The starting design is an antibody Fv that sits against a bacterial target, the gamma subunit of 2-oxoacid:ferredoxin oxidoreductase.

Target sequence: MYFDVIMAGFGGQGIQIISQIVVVASINKKLNVTYLPSYGVEKRGGRTNVTIVVSDEEIGSPVVNHPLSVIAMDTIALAKYGPQLTAGGLLIANTSLIPEDSLRLGEVTALGLRCNDEALALGSTKLANMIALGSFVQKLDFLDTGDVEAVLPEVIPDRLKDTIPANIEAIRRGAELARNAVPAV

Starting design: VH: QVQLVQSGAEVKKPGASVKVSCKASGYTSTDYFIHWVRQAPGQGLEWMGYISFTDGKTKYAQNFQDRVTMTRDTSISTAYMELSRLRSDDTAVYYCAREELDLTELGMDYWGQGTTVTVSS VL: DIVMSQSPSSLSASVGDRVTITCKSSQSLRLAKYLNYALAWYQQKPGKSPKLLIYWASTRASGVPDRFSGSGSGTDFTLTISSLQPEDFATYYCQQTYDPFTFGQGTKLEIK

In silico complex, binder last:
């Protein structure tokens, strides 16, 4: 198997933590993984993106020019990485920050999710990254929500362990939204 | 905009106690830690402890464990740090700083203006 | 407590220079198997409160210019300013955020 994703947005959206959850979950499943963080595709500071490649075979390069999937957390991330998607690729887009009209990218499966609004309904907009993670994982064949939920204690400091139940709830909500979503065409 | 506003300067004698307040405004969530950090004149930063504004749980630096008490009053969005049995080497600027109780960004992202505490005979 | 040691304690540099500050911890700051380190960097200008620059050893905080970067692993960490600007005159502190917290002693950066 081979899969890849670019996750992108701005600092403070929690892109680093959800990318690390996918990496650790994939390693726990005995898969080969590359992790390539990248900054500065914008001329202003505060941009974050990460490229992840997952395979059951050796990975020759962590660089991906035409990703199979993209998680875009804001309009700038969508504009940069949405057009790079492979035909038939998966887009997870945070429509709390991205106009739904922007999801018309041709031959892709685009799921618009109001991640910030859904997270706020669960108690905090700071859970929006976990909504996006849950919806993304719901579309994967090699990971399920249980795999990523199990990673949370491995990636956070002990002082934040009491946040784990809320983050699990957000992951599950994102997965539910993805199961019920009709892709934008 | 988040703002942390601290109480005014204090002058104390050795053996006394001081209680410094830190009021949060412009941000109404209680999902954060308030850290207390001090800086003696010409010296670096020294972490004293934190309090969870959500549930009031505390953790203190070992050096302060038996002299510091941190509390909060959620009704007025205010955290307190009380340091007892003051010594002259407790003379410092005392800062409060916020760390969000979430996984999106770690670290003390907003700081109060500092409160000067002078301990002299 | 985890001891944090910074070097140098002070340095002078010119506008446009590349500046490197190092930080060593007495034990590993690794949070996850492969990726995260509980290490932050702060900037403090004279008479001002500290400002968060970097968390997780390499992630820039919101609003921090691209010229600031963090790197390192295990016990050895580096803050780099790629092209020094006049407003970068400050003291820089590393901090372990593993639990409990400790700061390095600081590095004072002076402009020539």

Numbering runs sequentially along each chain. Target R159 forms a salt bridge with VH E99 and is surrounded by the rings of VH F33, VH Y50 and VL F101. VH E100 pairs with target K126, while VH L103 rests among target I17, I156, L160 and N167. CDR-L1 lies along the helix carrying target Q20, which hydrogen-bonds to VL N36. All structures here are computed models, and all binding outcomes are predictions drawn from them.

## Variant 1

What happens when we combine VL L31W with the framework mutation VL Y55H?

Prediction: The variant underperforms in silico, so the starting design remains our reference. Tryptophan touches target P157 as leucine does, and VL position 55 makes no stable contact either way. The binder shifts, possibly to accommodate the bulkier ring, and loses the hydrogen bond to target Q20.

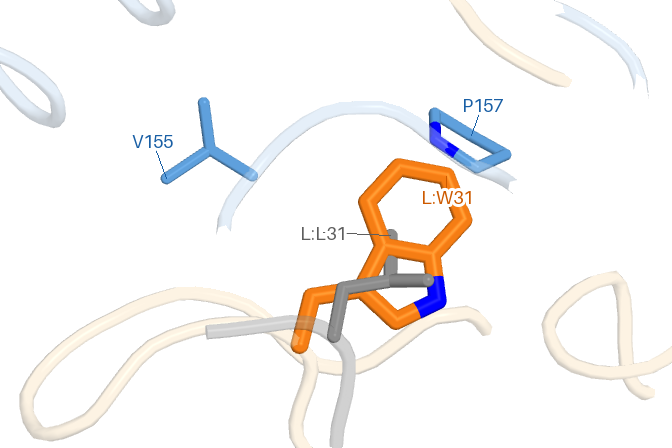
VL L31W near target V155 and P157, with the old side chain gray, the new one orange and target residues blue. Here and below, any dashes link polar atoms that lie close in one sampled model; the text goes by what most predictions agree on, which may be fewer bonds.

## Variant 2

How does VH F33M fare alongside VH E99Y?

Prediction: Binding is predicted to weaken greatly. In the reference, the phenylalanine lies against target R159 and L160, and the glutamate pairs with that arginine. The variant has no reliable placement, so we can only infer that losing ring and charge together is costly.

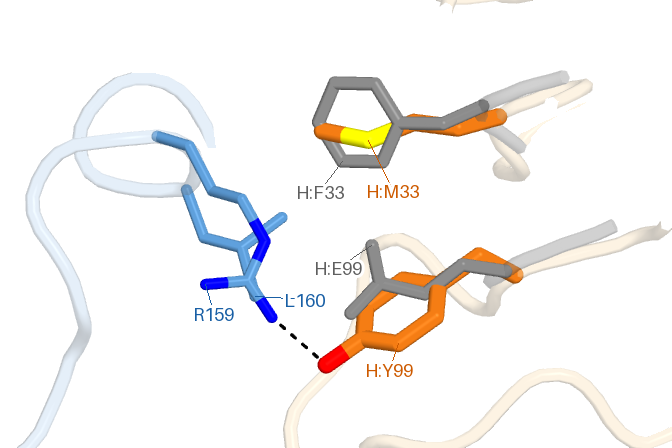
VH F33M and E99Y with target R159 and L160.

## Variant 3

What do you expect from VL A32V with VL D99R?

Prediction: This pair underperforms in silico. Valine keeps alanine's contact with target V155 and adds V24, while neither side chain at VL position 99 steadily engages the target. The contacts do not explain the decline.

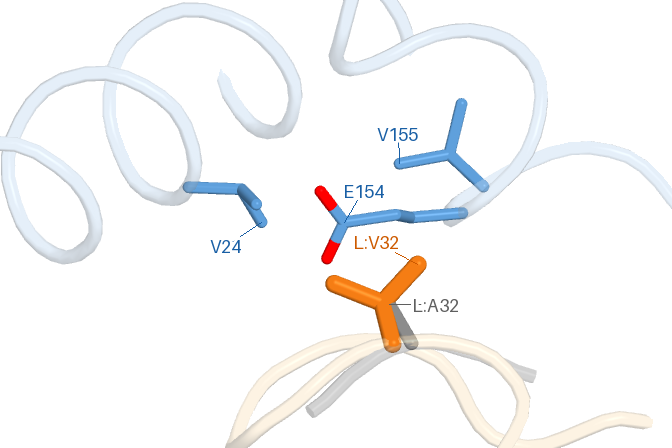
VL A32V beside target V24, E154 and V155.

## Variant 4

Suppose we make VH Y50D and VH E100Q. What follows?

Prediction: Modeled binding weakens sharply, and no dependable pose emerges. Aspartate removes a ring from beside target R159, and neutral glutamine cannot form the salt bridge to target K126. Either loss could be responsible.

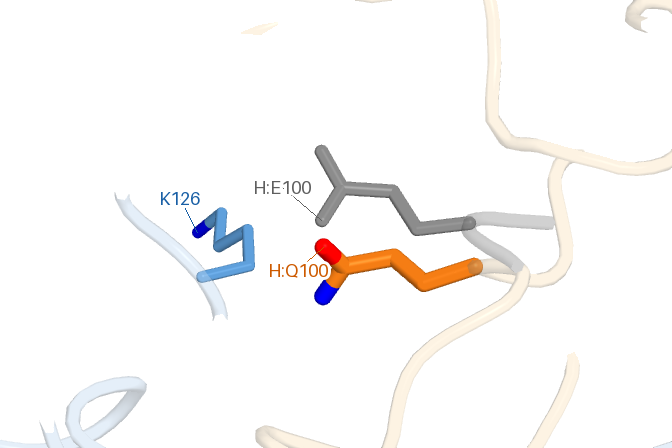
VH E100Q with target K126.

## Variant 5

Where do VL N36G and VL F101M take us?

Prediction: They are predicted to weaken binding. Methionine still meets target R159, as the phenylalanine does. Glycine, lacking a side chain, gives up the hydrogen bond to target Q20 and only grazes it. Elsewhere, contacts with target K126 and G11 are lost.

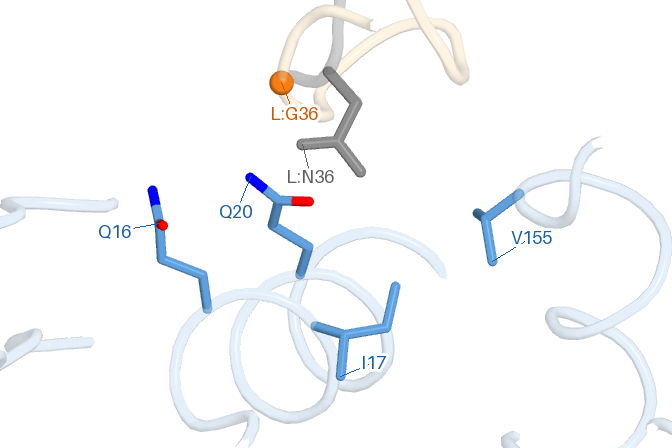
VL N36G near target Q16, I17, Q20 and V155.

## Variant 6

What about VL K33N together with VL S58G?

Prediction: The variant underperforms the reference in silico. The original lysine just brushes target N28 and E154, and the serine target Y39. Asparagine gains a hydrogen bond to target Q20, while glycine holds no steady contact. The binder moves and sheds packing against target I17, I27 and K126, which may outweigh the new bond.

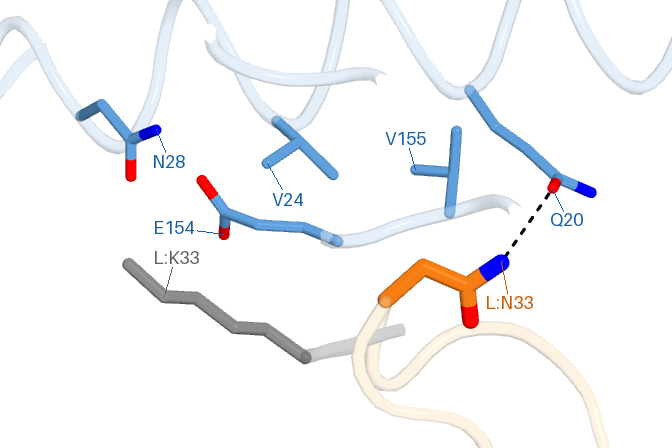
VL K33N with target Q20, N28 and E154.

## Variant 7

How does the interface respond to VH E99K and VL S62R?

Prediction: Binding is expected to weaken severely, and the variant cannot be placed with confidence. Lysine puts a positive charge where glutamate pairs with target R159, making repulsion plausible. Arginine also replaces a small serine that hydrogen-bonds to the backbone of target G11.

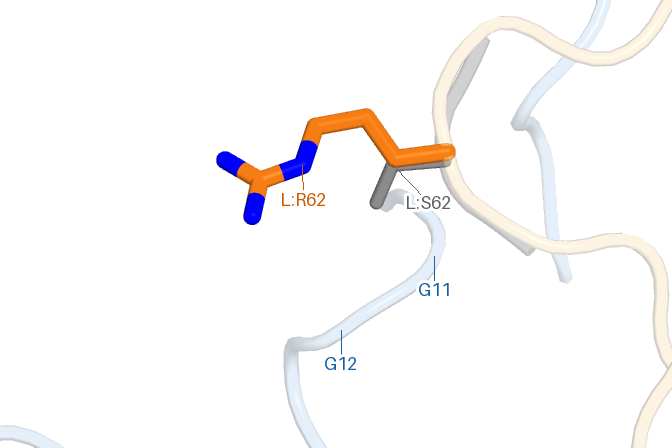
VL S62R near target G11 and G12, overlaid on the reference pose.

## Variant 8

Which way do VH F33L and VH L101A move the design?

Prediction: In silico, it underperforms. Leucine preserves the phenylalanine's contacts with target R159 and L160, but alanine scarcely reaches target L160 and T163, where VH L101 rests. Both side chains shrink, so less hydrophobic surface is probably buried.

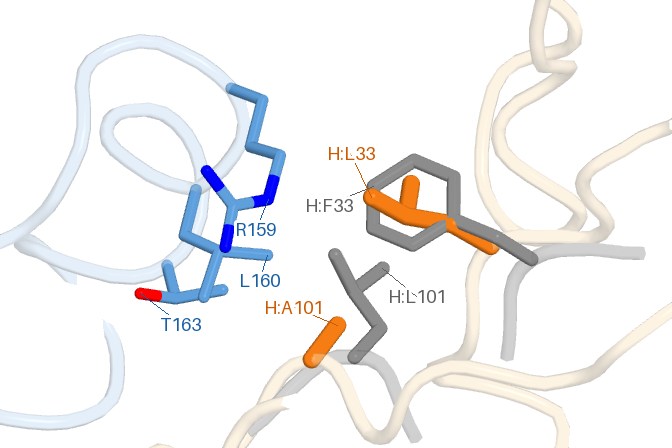
VH F33L and L101A against target R159, L160 and T163.

## Variant 9

And if we introduce VH F33I with VL L35V?

Prediction: Computed binding weakens. Isoleucine retains target R159 but loses L160, and valine retains target Q20 but loses V23 and Y35. Both remain hydrophobic, yet apparently lack the reach of the originals.

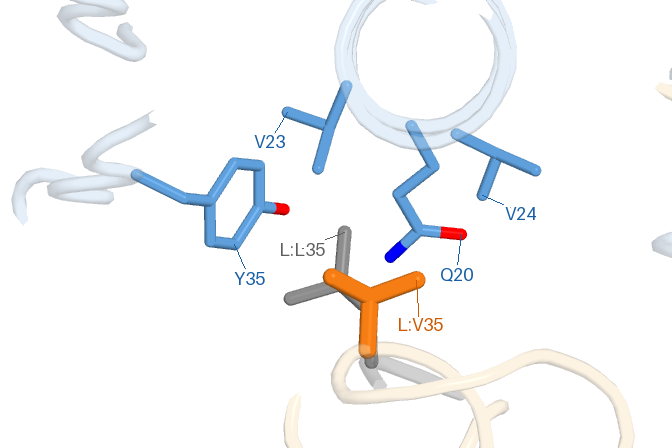
VL L35V among target Q20, V23, V24 and Y35.

## Variant 10

What comes of pairing VH E100R with VH L103D?

Prediction: The variant underperforms badly in silico, with no trustworthy pose. Chemistry suggests why: arginine would repel target K126, the glutamate's partner, and aspartate would bury a charge in leucine's largely hydrophobic pocket.

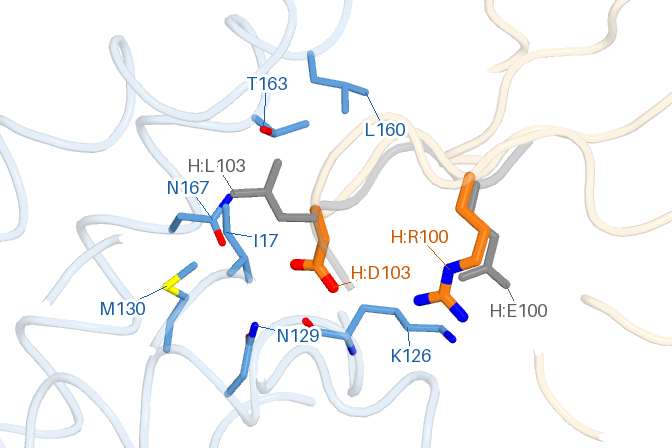
VH E100R and L103D overlaid on the reference pose, near target I17, K126, L160 and N167.

## Variant 11

What is the effect of VH L103I plus VL Y98F?

Prediction: This variant outperforms the starting design in silico and becomes the reference, carrying both mutations forward. Isoleucine keeps target I156, L160 and N167 and trades I17 for M130. Its neighbor VH T104 gains hydrogen bonds to target N129 and the K126 backbone, although VL S62 loses its bond to target G11.

VL F98 only skims target R159, where tyrosine has no steady contact. Isoleucine's branching may seat CDR-H3 better, but the two mutations are not tested separately.

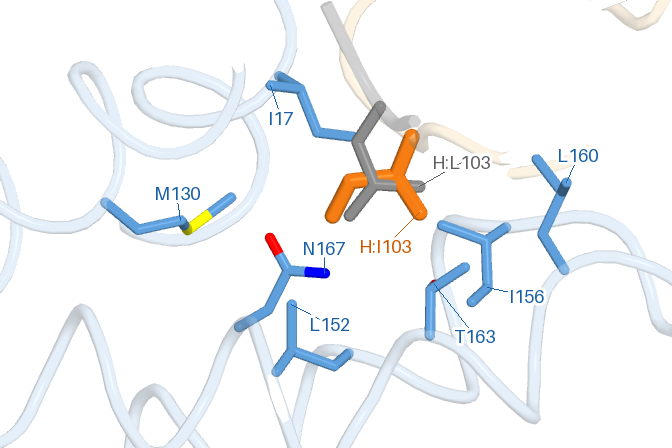
VH L103I among target I17, M130, I156, L160 and N167.

## Variant 12

How do VL L31Y and VL N36P compare with this reference?

Prediction: They are predicted to weaken binding substantially. Tyrosine keeps target P157 and adds V155. Proline touches target Q16 and Q20 but cannot supply asparagine's hydrogen bond. The binder shifts, and VH I103 loses target M130, L160 and N167, suggesting that changes in one loop can unseat another.

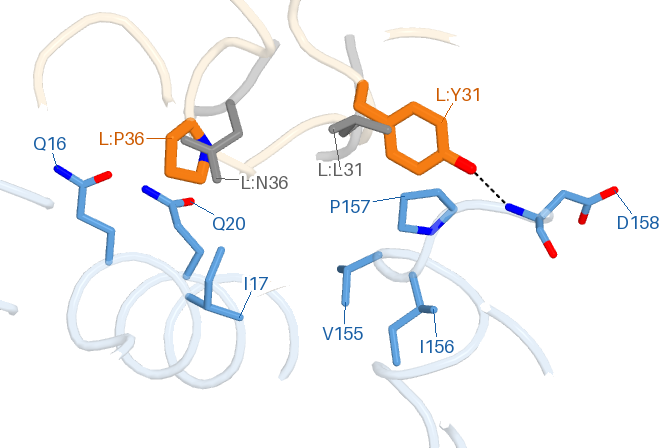
VL L31Y and N36P near target Q16, Q20, V155 and P157.

## Variant 13

What would you guess for VH E99D with VH D102E?

Prediction: The variant underperforms by a wide margin in silico and has no convincing pose. Charge is conserved, but length is not. Aspartate may fall short of the salt bridge to target R159, or glutamate may fit poorly where VH D102 meets target K126.

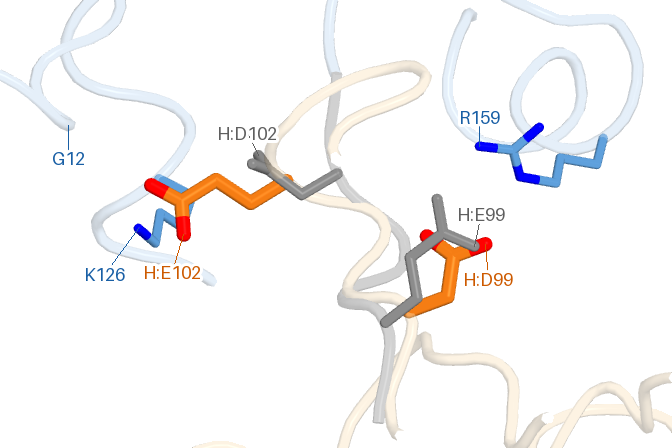
VH E99D and D102E overlaid on the reference pose, with target G12, K126 and R159.

## Variant 14

What happens with VH L101F and VL N36F?

Prediction: The pair is predicted to strengthen binding, and both mutations join the reference. VH F101 extends leucine's contact with target T163 to L160 and D162. VL F36 gives up the hydrogen bond to target Q20 but still lies against it, adding target I17, V24 and V155. VH I103 also gains target I17. Broader hydrophobic packing plausibly repays the lost bonds, including that from VH T104 to target N129, though neither ring can be credited alone.

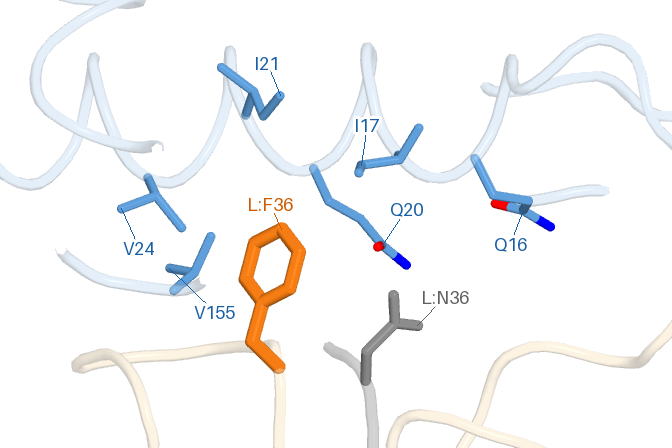
VL N36F among target I17, Q20, V24 and V155.

## Variant 15

How does VH I103L behave when joined by VL D99N?

Prediction: Modeled binding weakens markedly. Leucine touches only target I156, losing isoleucine's contacts with target I17, M130, L160 and N167. Asparagine removes a negative charge at the fringe of target R159, which may add to the cost.

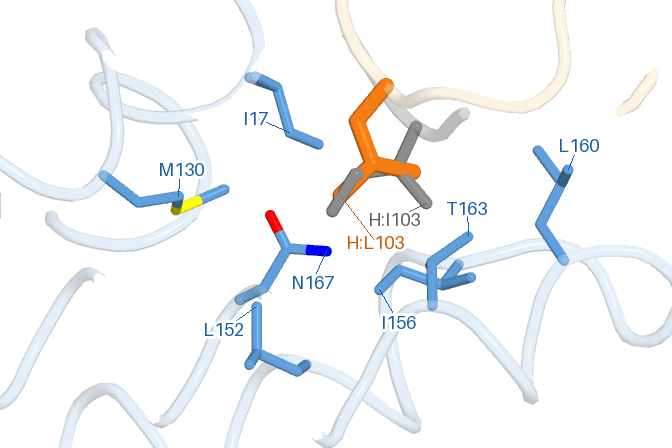
VH I103L with target I17, M130, I156, L160 and N167.

## Variant 16

What if VH I103L comes with VL T97V instead?

Prediction: The variant underperforms in silico, though less severely than the previous one. Valine preserves threonine's hydrogen bond to target R159, which is made through the backbone. Leucine holds target I156 and N167 but loses I17, M130 and L160. The repeated loss suggests that isoleucine fits this pocket better, although each comparison includes a second mutation.

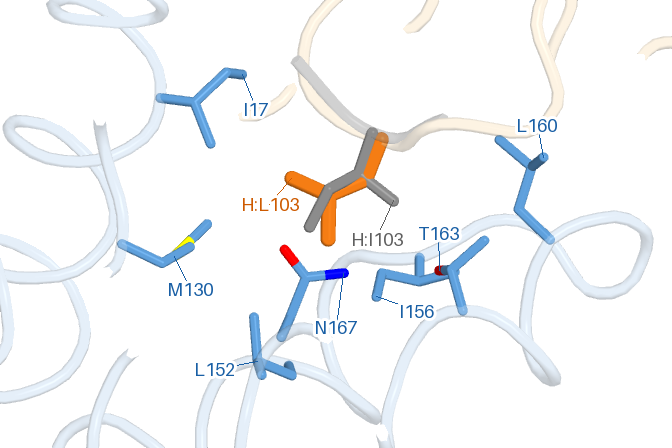
VH I103L beside target M130, I156, L160 and N167.

## What the target wants

The best design is variant 14, which carries VH L101F, VH L103I, VL N36F and VL Y98F and far outperforms the starting design in silico.

Final design: VH: QVQLVQSGAEVKKPGASVKVSCKASGYTSTDYFIHWVRQAPGQGLEWMGYISFTDGKTKYAQNFQDRVTMTRDTSISTAYMELSRLRSDDTAVYYCAREEFDITELGMDYWGQGTTVTVSS VL: DIVMSQSPSSLSASVGDRVTITCKSSQSLRLAKYLFYALAWYQQKPGKSPKLLIYWASTRASGVPDRFSGSGSGTDFTLTISSLQPEDFATYYCQQTFDPFTFGQGTKLEIK

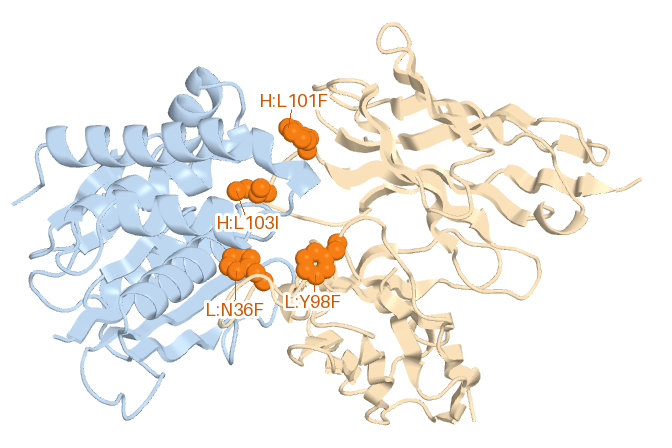
The final complex, with the target pale blue, the binder pale orange and the mutated side chains as orange spheres.

The predictions favor glutamates at VH 99 and 100, facing target R159 and K126, with aromatic rings at VH 33, VH 50 and VL 101 around the arginine. They also favor well-fitted hydrophobic side chains: isoleucine at VH 103 in the pocket by target M130 and I156, phenylalanine at VH 101 over target L160 and T163, and leucine and phenylalanine at VL 35 and 36 along the helix bearing target Q20.

They disfavor neutralizing or reversing those glutamates, putting charge in the pocket, trimming the packing side chains, and placing glycine or proline at VL 36. Because the mutations come in pairs, each preference is an inference. Together they suggest matching length and shape as carefully as charge.